# A nanobody against 4977_t:CDS:1 from Funneliformis

The starting design was a 112-residue nanobody that lay across several strands and neighbouring loops of 4977_t:CDS:1, a protein from Funneliformis. All structures and outcomes described here were computed, and none was measured experimentally.

Target sequence, possibly a single domain of the protein: MEPSNTNRKFQLEIVQQPIHARMSGFGEDKGRRPISPLPFVRLRILDGSKPINIDTIDAGLFILQASLHDSQTGLDVTSVNLIGEKFANGQKLEDTSGNLDIWFVYKDLSVRSEGQFFFEFNMICIGW

Starting nanobody: EVQLVESGGGLVQAGGSLRLSCVASGISLKNKILAWYRQPPGNERDWVATIFEDLIEYADSVKGRFTVSRDNAKNTLYLQMNSLEPEDTATYYCWDIVTDIWGQGTLVTVSS

Folding the sequences together gives this model.
Amino acid sequence: MEPSNTNRKFQLEIVQQPIHARMSGFGEDKGRRPISPLPFVRLRILDGSKPINIDTIDAGLFILQASLHDSQTGLDVTSVNLIGEKFANGQKLEDTSGNLDIWFVYKDLSVRSEGQFFFEFNMICIGW
Amino acid sequence: EVQLVESGGGLVQAGGSLRLSCVASGISLKNKILAWYRQPPGNERDWVATIFEDLIEYADSVKGRFTVSRDNAKNTLYLQMNSLEPEDTATYYCWDIVTDIWGQGTLVTVSS
């Protein structure tokens, strides 16, 4: 439940999910395979069915934790296989109508070994 | 009206170079997550490159040959394509991920 005094809902949408957990070709970094493309996640905070105005909200207090799961087993393999900055702070970005949404961008994520994976995301709301 | 318009496509021989432009109107490209995608004839759109702030990322197939850049003063996203191969033949699109707006595309044909 959100820490605010309202009955609001948090909606996360993965806008660009990585196609491959392994990059093909030569020049692999030592024990690392960059994830491409990196995931982008959008947060919308709704009051009923309508987005709230976030102009006064500090987006940096929203932190999105990425975890990595094996597609075959469903097991969380984050600690053994996901390398890099697994936490992203929220940033406000403006759409065509001038409306702000909160976005999470990961800048340094790799996998240690080849495989088929999917991401899960957990949001942490600091002082909200 | 918000628009992204690609230009700079054309016919080029293998080993050649092209520079694509994506000019935005009605919206600033500053602080946007911007990408280039391409659609080879008869195929799905494939990711080419992404730029956001100091983050720049390329698909393996173009890394070292293509360079993405942004000129905020001109509100323009660029794709410099060097050492072109026939496999680079596609319609190239720019995409503003935040606003979910695509350009109309510019055709690049690389002859052998």

Residues are numbered sequentially along each chain, without an antibody numbering scheme. All three binding loops, CDR1 to CDR3, reached the target. Binder I33, F52, I97 and V98 covered a hydrophobic patch that included target F40, L93, W103 and V105. At one edge, CDR2 met target L38, and its E53 and D54 formed salt bridges with target K107. At another, binder V2, I27, T99 and I101 gathered around target T96.

Each design was made from, and compared with, the best one so far, called the parent sequence.

## The edges and the hydrophobic patch

The first design combined L55->M, E57->V and Y58->F in CDR2, and predicted binding was far weaker. In the parent sequence, L55 had rested against target L38 and K107, E57 had hydrogen-bonded to the backbone of target L38, and Y58 had grazed target S36. A valine side chain cannot form that bond, but the variant could not be placed reliably, so the cause remained uncertain.

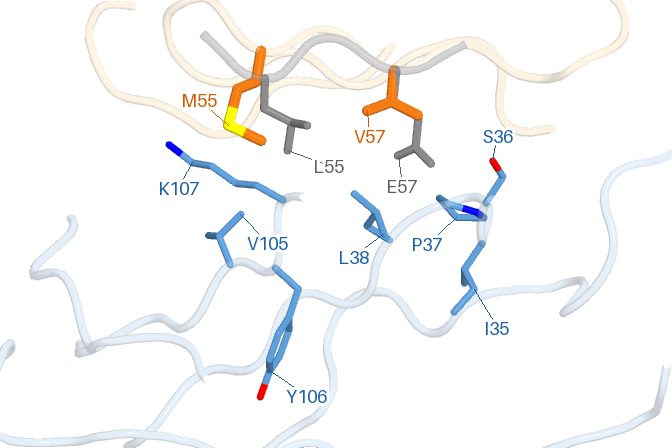
E57->V and L55->M, overlaid on the earlier design's pose near target I35 to L38 and K107, with old side chains gray, new ones orange and target residues blue. In every panel, a dashed line is a polar contact in that particular model; some don't hold up in repeat predictions, and the text doesn't count them.

With K32->Q in CDR1, the modelled interface improved. The lysine had only brushed target E94, whereas the glutamine hydrogen-bonded to its backbone. A neutral amide is well suited to pairing with exposed backbone, and this apparently outweighed the loss of packing between binder I101 and target T96. Q32 entered the parent sequence.

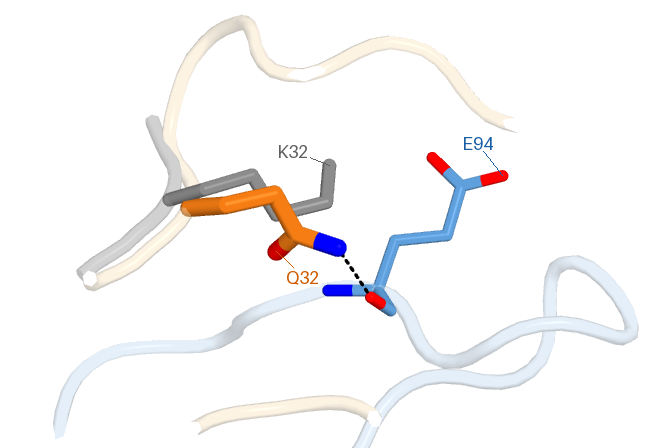
K32->Q beside target E94.

Pairing I33->W in CDR1 with I97->T in CDR3 was computed to be highly unfavorable. Both isoleucines had lain against target F40 and W103, and no dependable arrangement emerged for their replacements. Tryptophan may have crowded the patch, or threonine may have put a hydroxyl in nonpolar surroundings. Neither was kept.

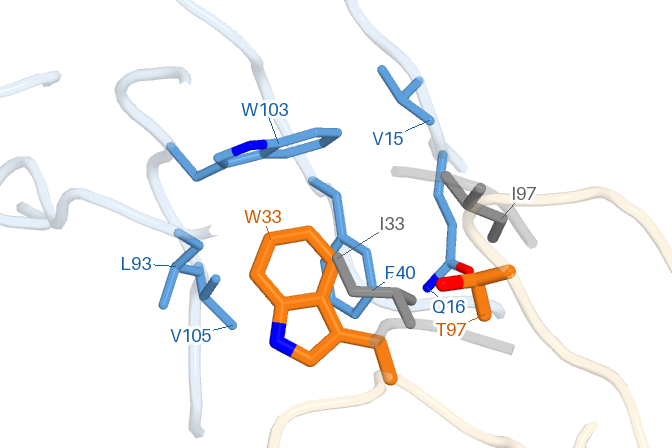
I33->W and I97->T with target V15, F40, L93 and W103.

T99->N in CDR3 left predicted binding about the same. Asparagine preserved the threonine's contacts with target D95 and T96 and added a hydrogen bond to the backbone of the latter. Polar groups give up bonds to water when they pair, which may explain the lack of a net gain. The parent sequence retained T99.

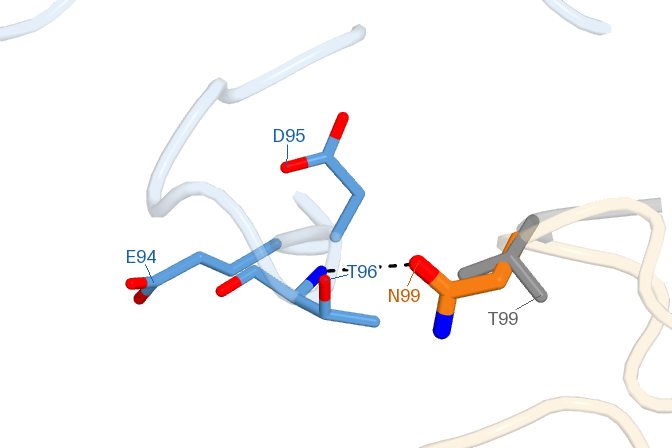
T99->N alongside target E94, D95 and T96.

When F52->L in CDR2 was combined with T99->I, the modelled interface deteriorated sharply. Binder F52 had spanned target Q91, L93 and V105, while T99 had sat against target D95 and T96. The design gave up both an aromatic ring and a hydroxyl, but its placement was too uncertain to show which mattered, and it was set aside.

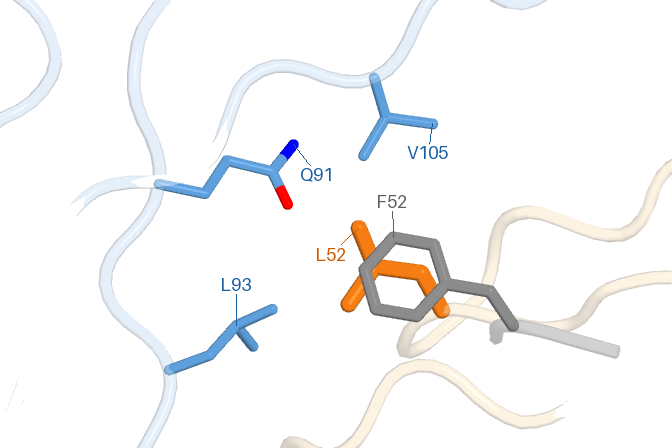
F52->L facing target Q91, L93 and V105.

## Exposed backbone near target L38, K107 and T96

I27->Y in CDR1 together with E57->Q in CDR2 was computed to be favorable, and both were carried forward. Binder I27 had by then only skimmed target D95 and T96, whereas the larger tyrosine settled against T96. Binder E57 had simply leaned on target L38 in this parent sequence; glutamine kept that contact and hydrogen-bonded to the backbone of target I35 and L38. Unlike glutamate, it can donate as well as accept hydrogen bonds, although either substitution could have supplied the gain.

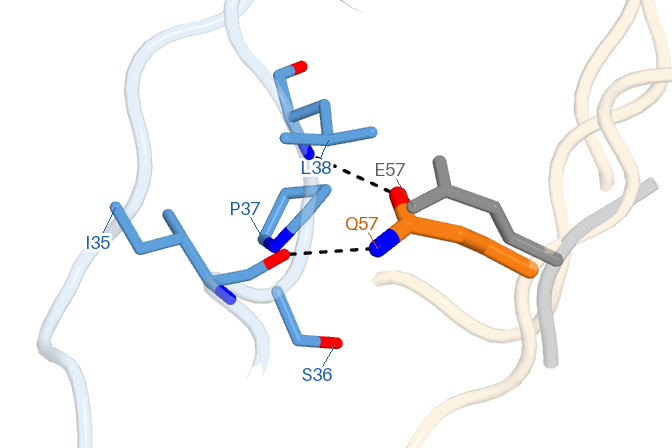
E57->Q along target I35, S36, P37 and L38.

Predicted binding was stronger after L55->W in CDR2. Like leucine, tryptophan contacted target L38, F40 and K107, but its ring NH also allowed a hydrogen bond to the K107 backbone. Elsewhere, binder I97 gained contact with target Q16, and binder D54 lost its salt bridge. A broad nonpolar face carrying a donor seemed to suit this site, and W55 joined the parent sequence.

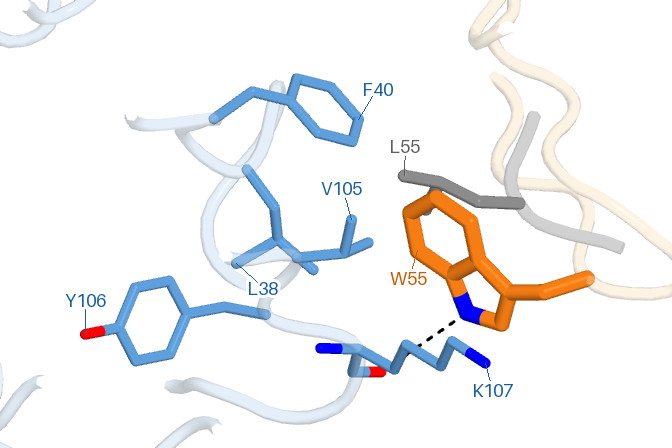
L55->W among target L38, F40, V105 and K107.

The next design carried Q32->K and T99->Q, and its predicted binding was much weaker. Restoring lysine removed the hydrogen bond to the backbone of target E94. Binder Q99 maintained the threonine's packing and added hydrogen bonds to target T96, including its backbone. The result fitted the earlier benefit of Q32, though a cost from the longer side chain at 99 could not be excluded. The parent sequence stood.

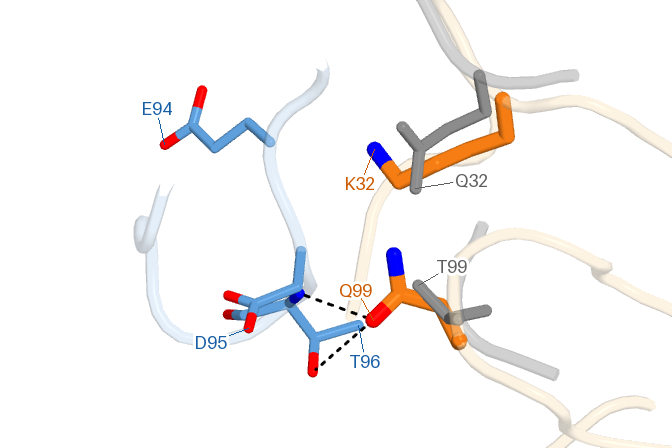
T99->Q and Q32->K near target E94, D95 and T96.

T99->N, tried alone on the updated parent sequence, was again computed to be roughly neutral and was not adopted. The hydrogen bond to the backbone of target T96 reappeared, while binder I97 lost its packing against target Q16. An additional hydrogen bond was thus no guarantee of stronger predicted binding.

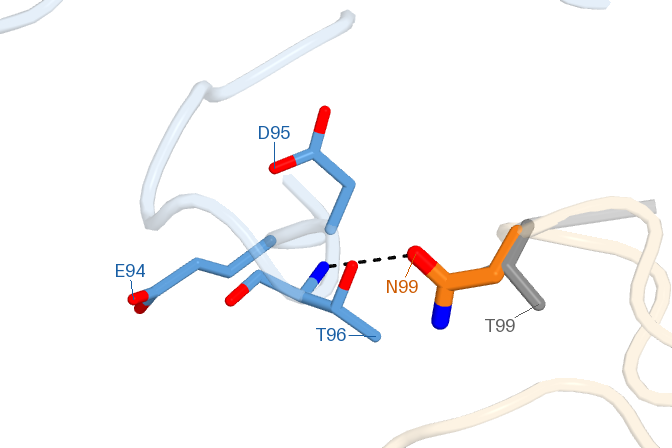
T99->N next to target E94, D95 and T96.

## CDR3, CDR2 and the strands beneath them

Three CDR3 substitutions, I97->G, T99->N and I101->L, together improved the modelled interface and passed into the parent sequence. Binder I97 had pressed against target V15, Q16, F40 and W103, a surface that glycine hardly reached. N99 made its bond to the backbone of target T96, and L101 had no persistent contact where isoleucine had made a marginal one.

Other contacts shifted too: binder I33 and W55 reached target V105, binder E53 hydrogen-bonded to target Q91, and binder T50 and W55 came away from target F40. Removing a side chain may have let the nanobody settle differently, but the benefit could not be assigned to any single substitution.

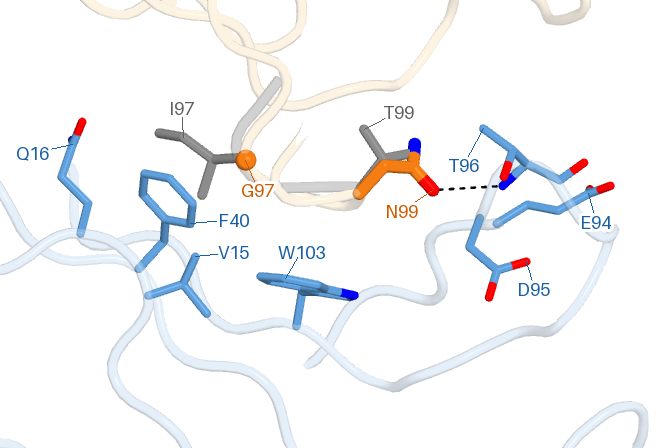
I97->G and T99->N with target V15, F40, T96 and W103.

F52->M in CDR2 was computed to be unfavorable and was dropped. Methionine touched the same target residues as phenylalanine, Q91, L93 and V105, yet binder E53 lost its bond to target Q91 and binder W55 lost its packing with target V105. A rigid, flat ring may have supported these neighbours better than a flexible chain could.

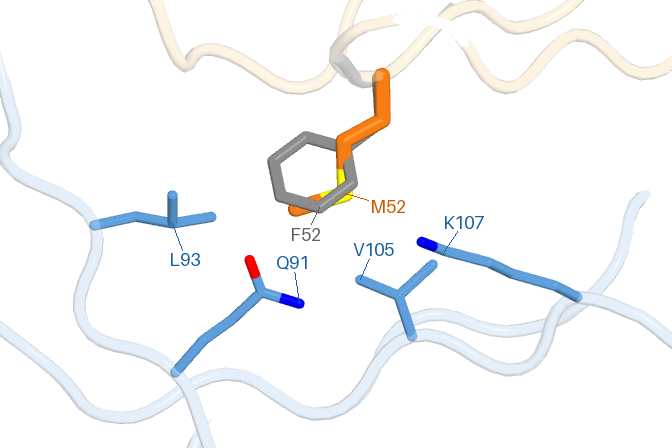
F52->M beside target Q91, L93, V105 and K107.

With W55->E in CDR2 and G97->V in CDR3, the modelled interface deteriorated greatly. Glutamate retained contact with target K107 but lacked the tryptophan's backbone bond and its coverage of target L38 and V105. Valine restored packing against target F40 and W103, while binder T50, E53 and Q57 each lost a hydrogen bond. A negative charge near lysine was probably a poor exchange for the ring, although renewed bulk at 97 may also have hurt. Both were discarded.

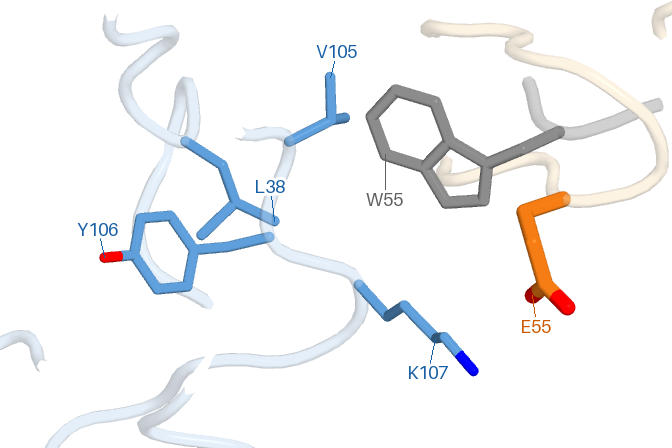
W55->E near target L38, V105, Y106 and K107.

W95->R in CDR3 weakened predicted binding, so the tryptophan stayed. It had covered target V15, Q16 and F40, whereas arginine made only glancing contact with V15. Binder T50 and W55 regained target F40, but the losses included hydrogen bonds from binder Y37 to target Q16 and from binder E53 to target Q91. A flexible, charged side chain appeared ill suited to this largely nonpolar surface.

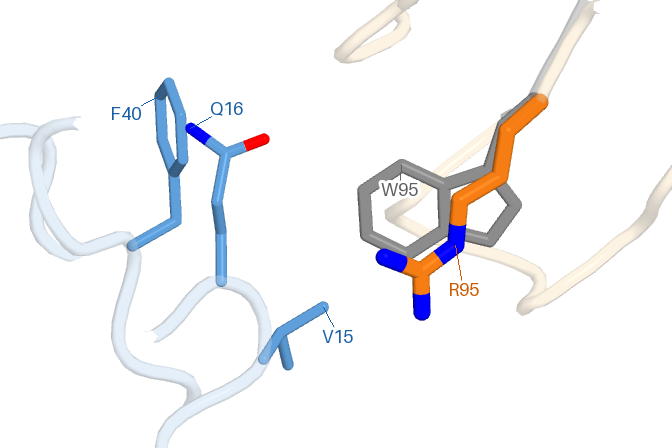
W95->R facing target V15, Q16 and F40.

## The target segment from Q91 to T96

A design with I33->F in CDR1 and F52->L in CDR2 was computed to be unfavorable and was not retained. Binder F33 kept target F40 and V105 but exchanged L93 and W103 for Q16. Binder L52 reached only target V105, giving up Q91 and L93. Neither position now covered target L93, a plausible cost, and binder E53 and W55 also lost their hydrogen bonds.

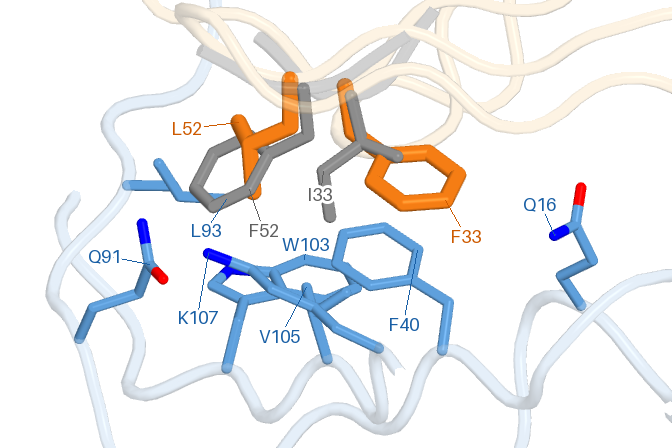
I33->F and F52->L among target Q16, F40, Q91, L93, W103 and V105.

N31->M in CDR1 plus N99->R in CDR3 made predicted binding far weaker. Binder position 31 scarcely met target L93 before or after. Arginine bonded to the backbone of target E94 and D95 in place of T96, while binder V2 and Y27 lost their packing against target T96. The long side chain may have displaced those neighbours, though its effect was not isolated. The parent sequence was unchanged.

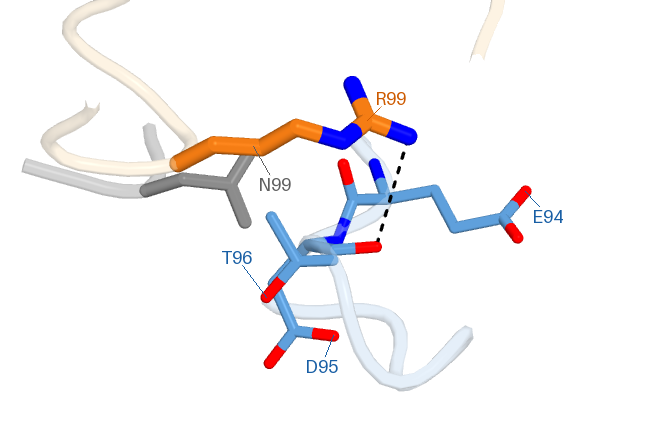
N99->R alongside target E94, D95 and T96.

With F52->L alone, the modelled interface deteriorated, and F52 was kept. Leucine again held target V105 without reaching Q91 or L93. Binder I33 lost contact with target V105, and the hydrogen bonds from binder E53 and W55 disappeared. Together with the methionine result, this suggested that the site depended on the ring's shape as well as its hydrophobicity.

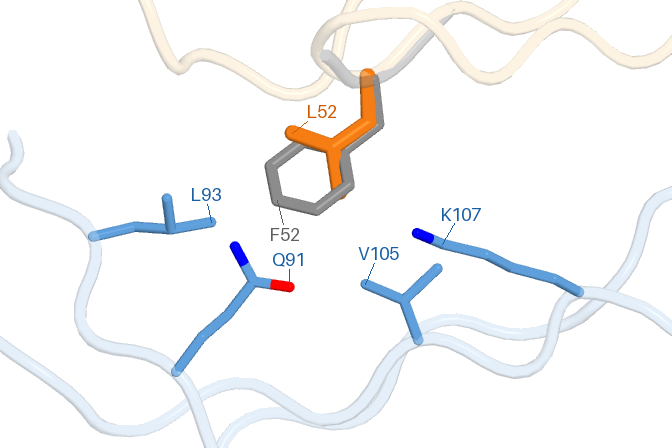
F52->L with target Q91, L93, V105 and K107.

## The whole interface

The best design overall carried I27->Y, K32->Q, L55->W, E57->Q, I97->G, T99->N and I101->L. Its predicted binding was far stronger than that of the starting design, and its interface was modelled with confidence.

Final nanobody: EVQLVESGGGLVQAGGSLRLSCVASGYSLKNQILAWYRQPPGNERDWVATIFEDWIQYADSVKGRFTVSRDNAKNTLYLQMNSLEPEDTATYYCWDGVNDLWGQGTLVTVSS

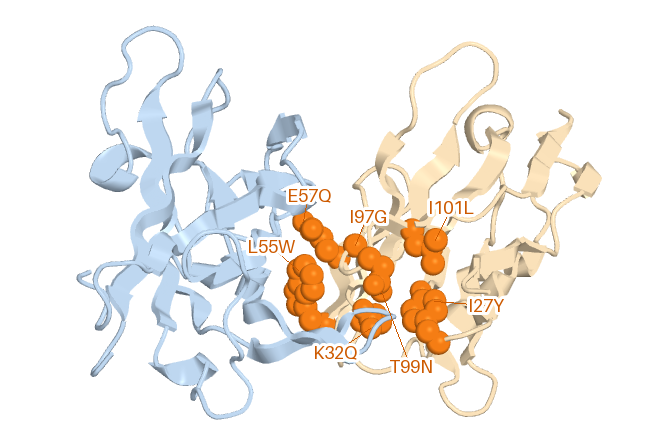
The final complex, with the target pale blue, the binder pale orange and side chains that differ from the start shown as orange spheres.

The predictions favored a binder that covered the target's hydrophobic strands with aromatic rings at binder positions 52 and 95, accompanied by aliphatic I33 and V98. Around that centre, they favored neutral side chains able to bond to target backbone: glutamine at 32 for target E94, and tryptophan at 55 for target K107. Binder Q57 fitted the same pattern, but it arrived with Y27, just as G97 arrived with N99 and L101, so these were supported only as groups.

The predictions disfavored replacing the ring of binder F52 with leucine or methionine, or that of W95 with arginine. With less certainty, because the evidence came from combined substitutions, they also argued against large aromatics at binder position 33, glutamate at 55 and long side chains at 99.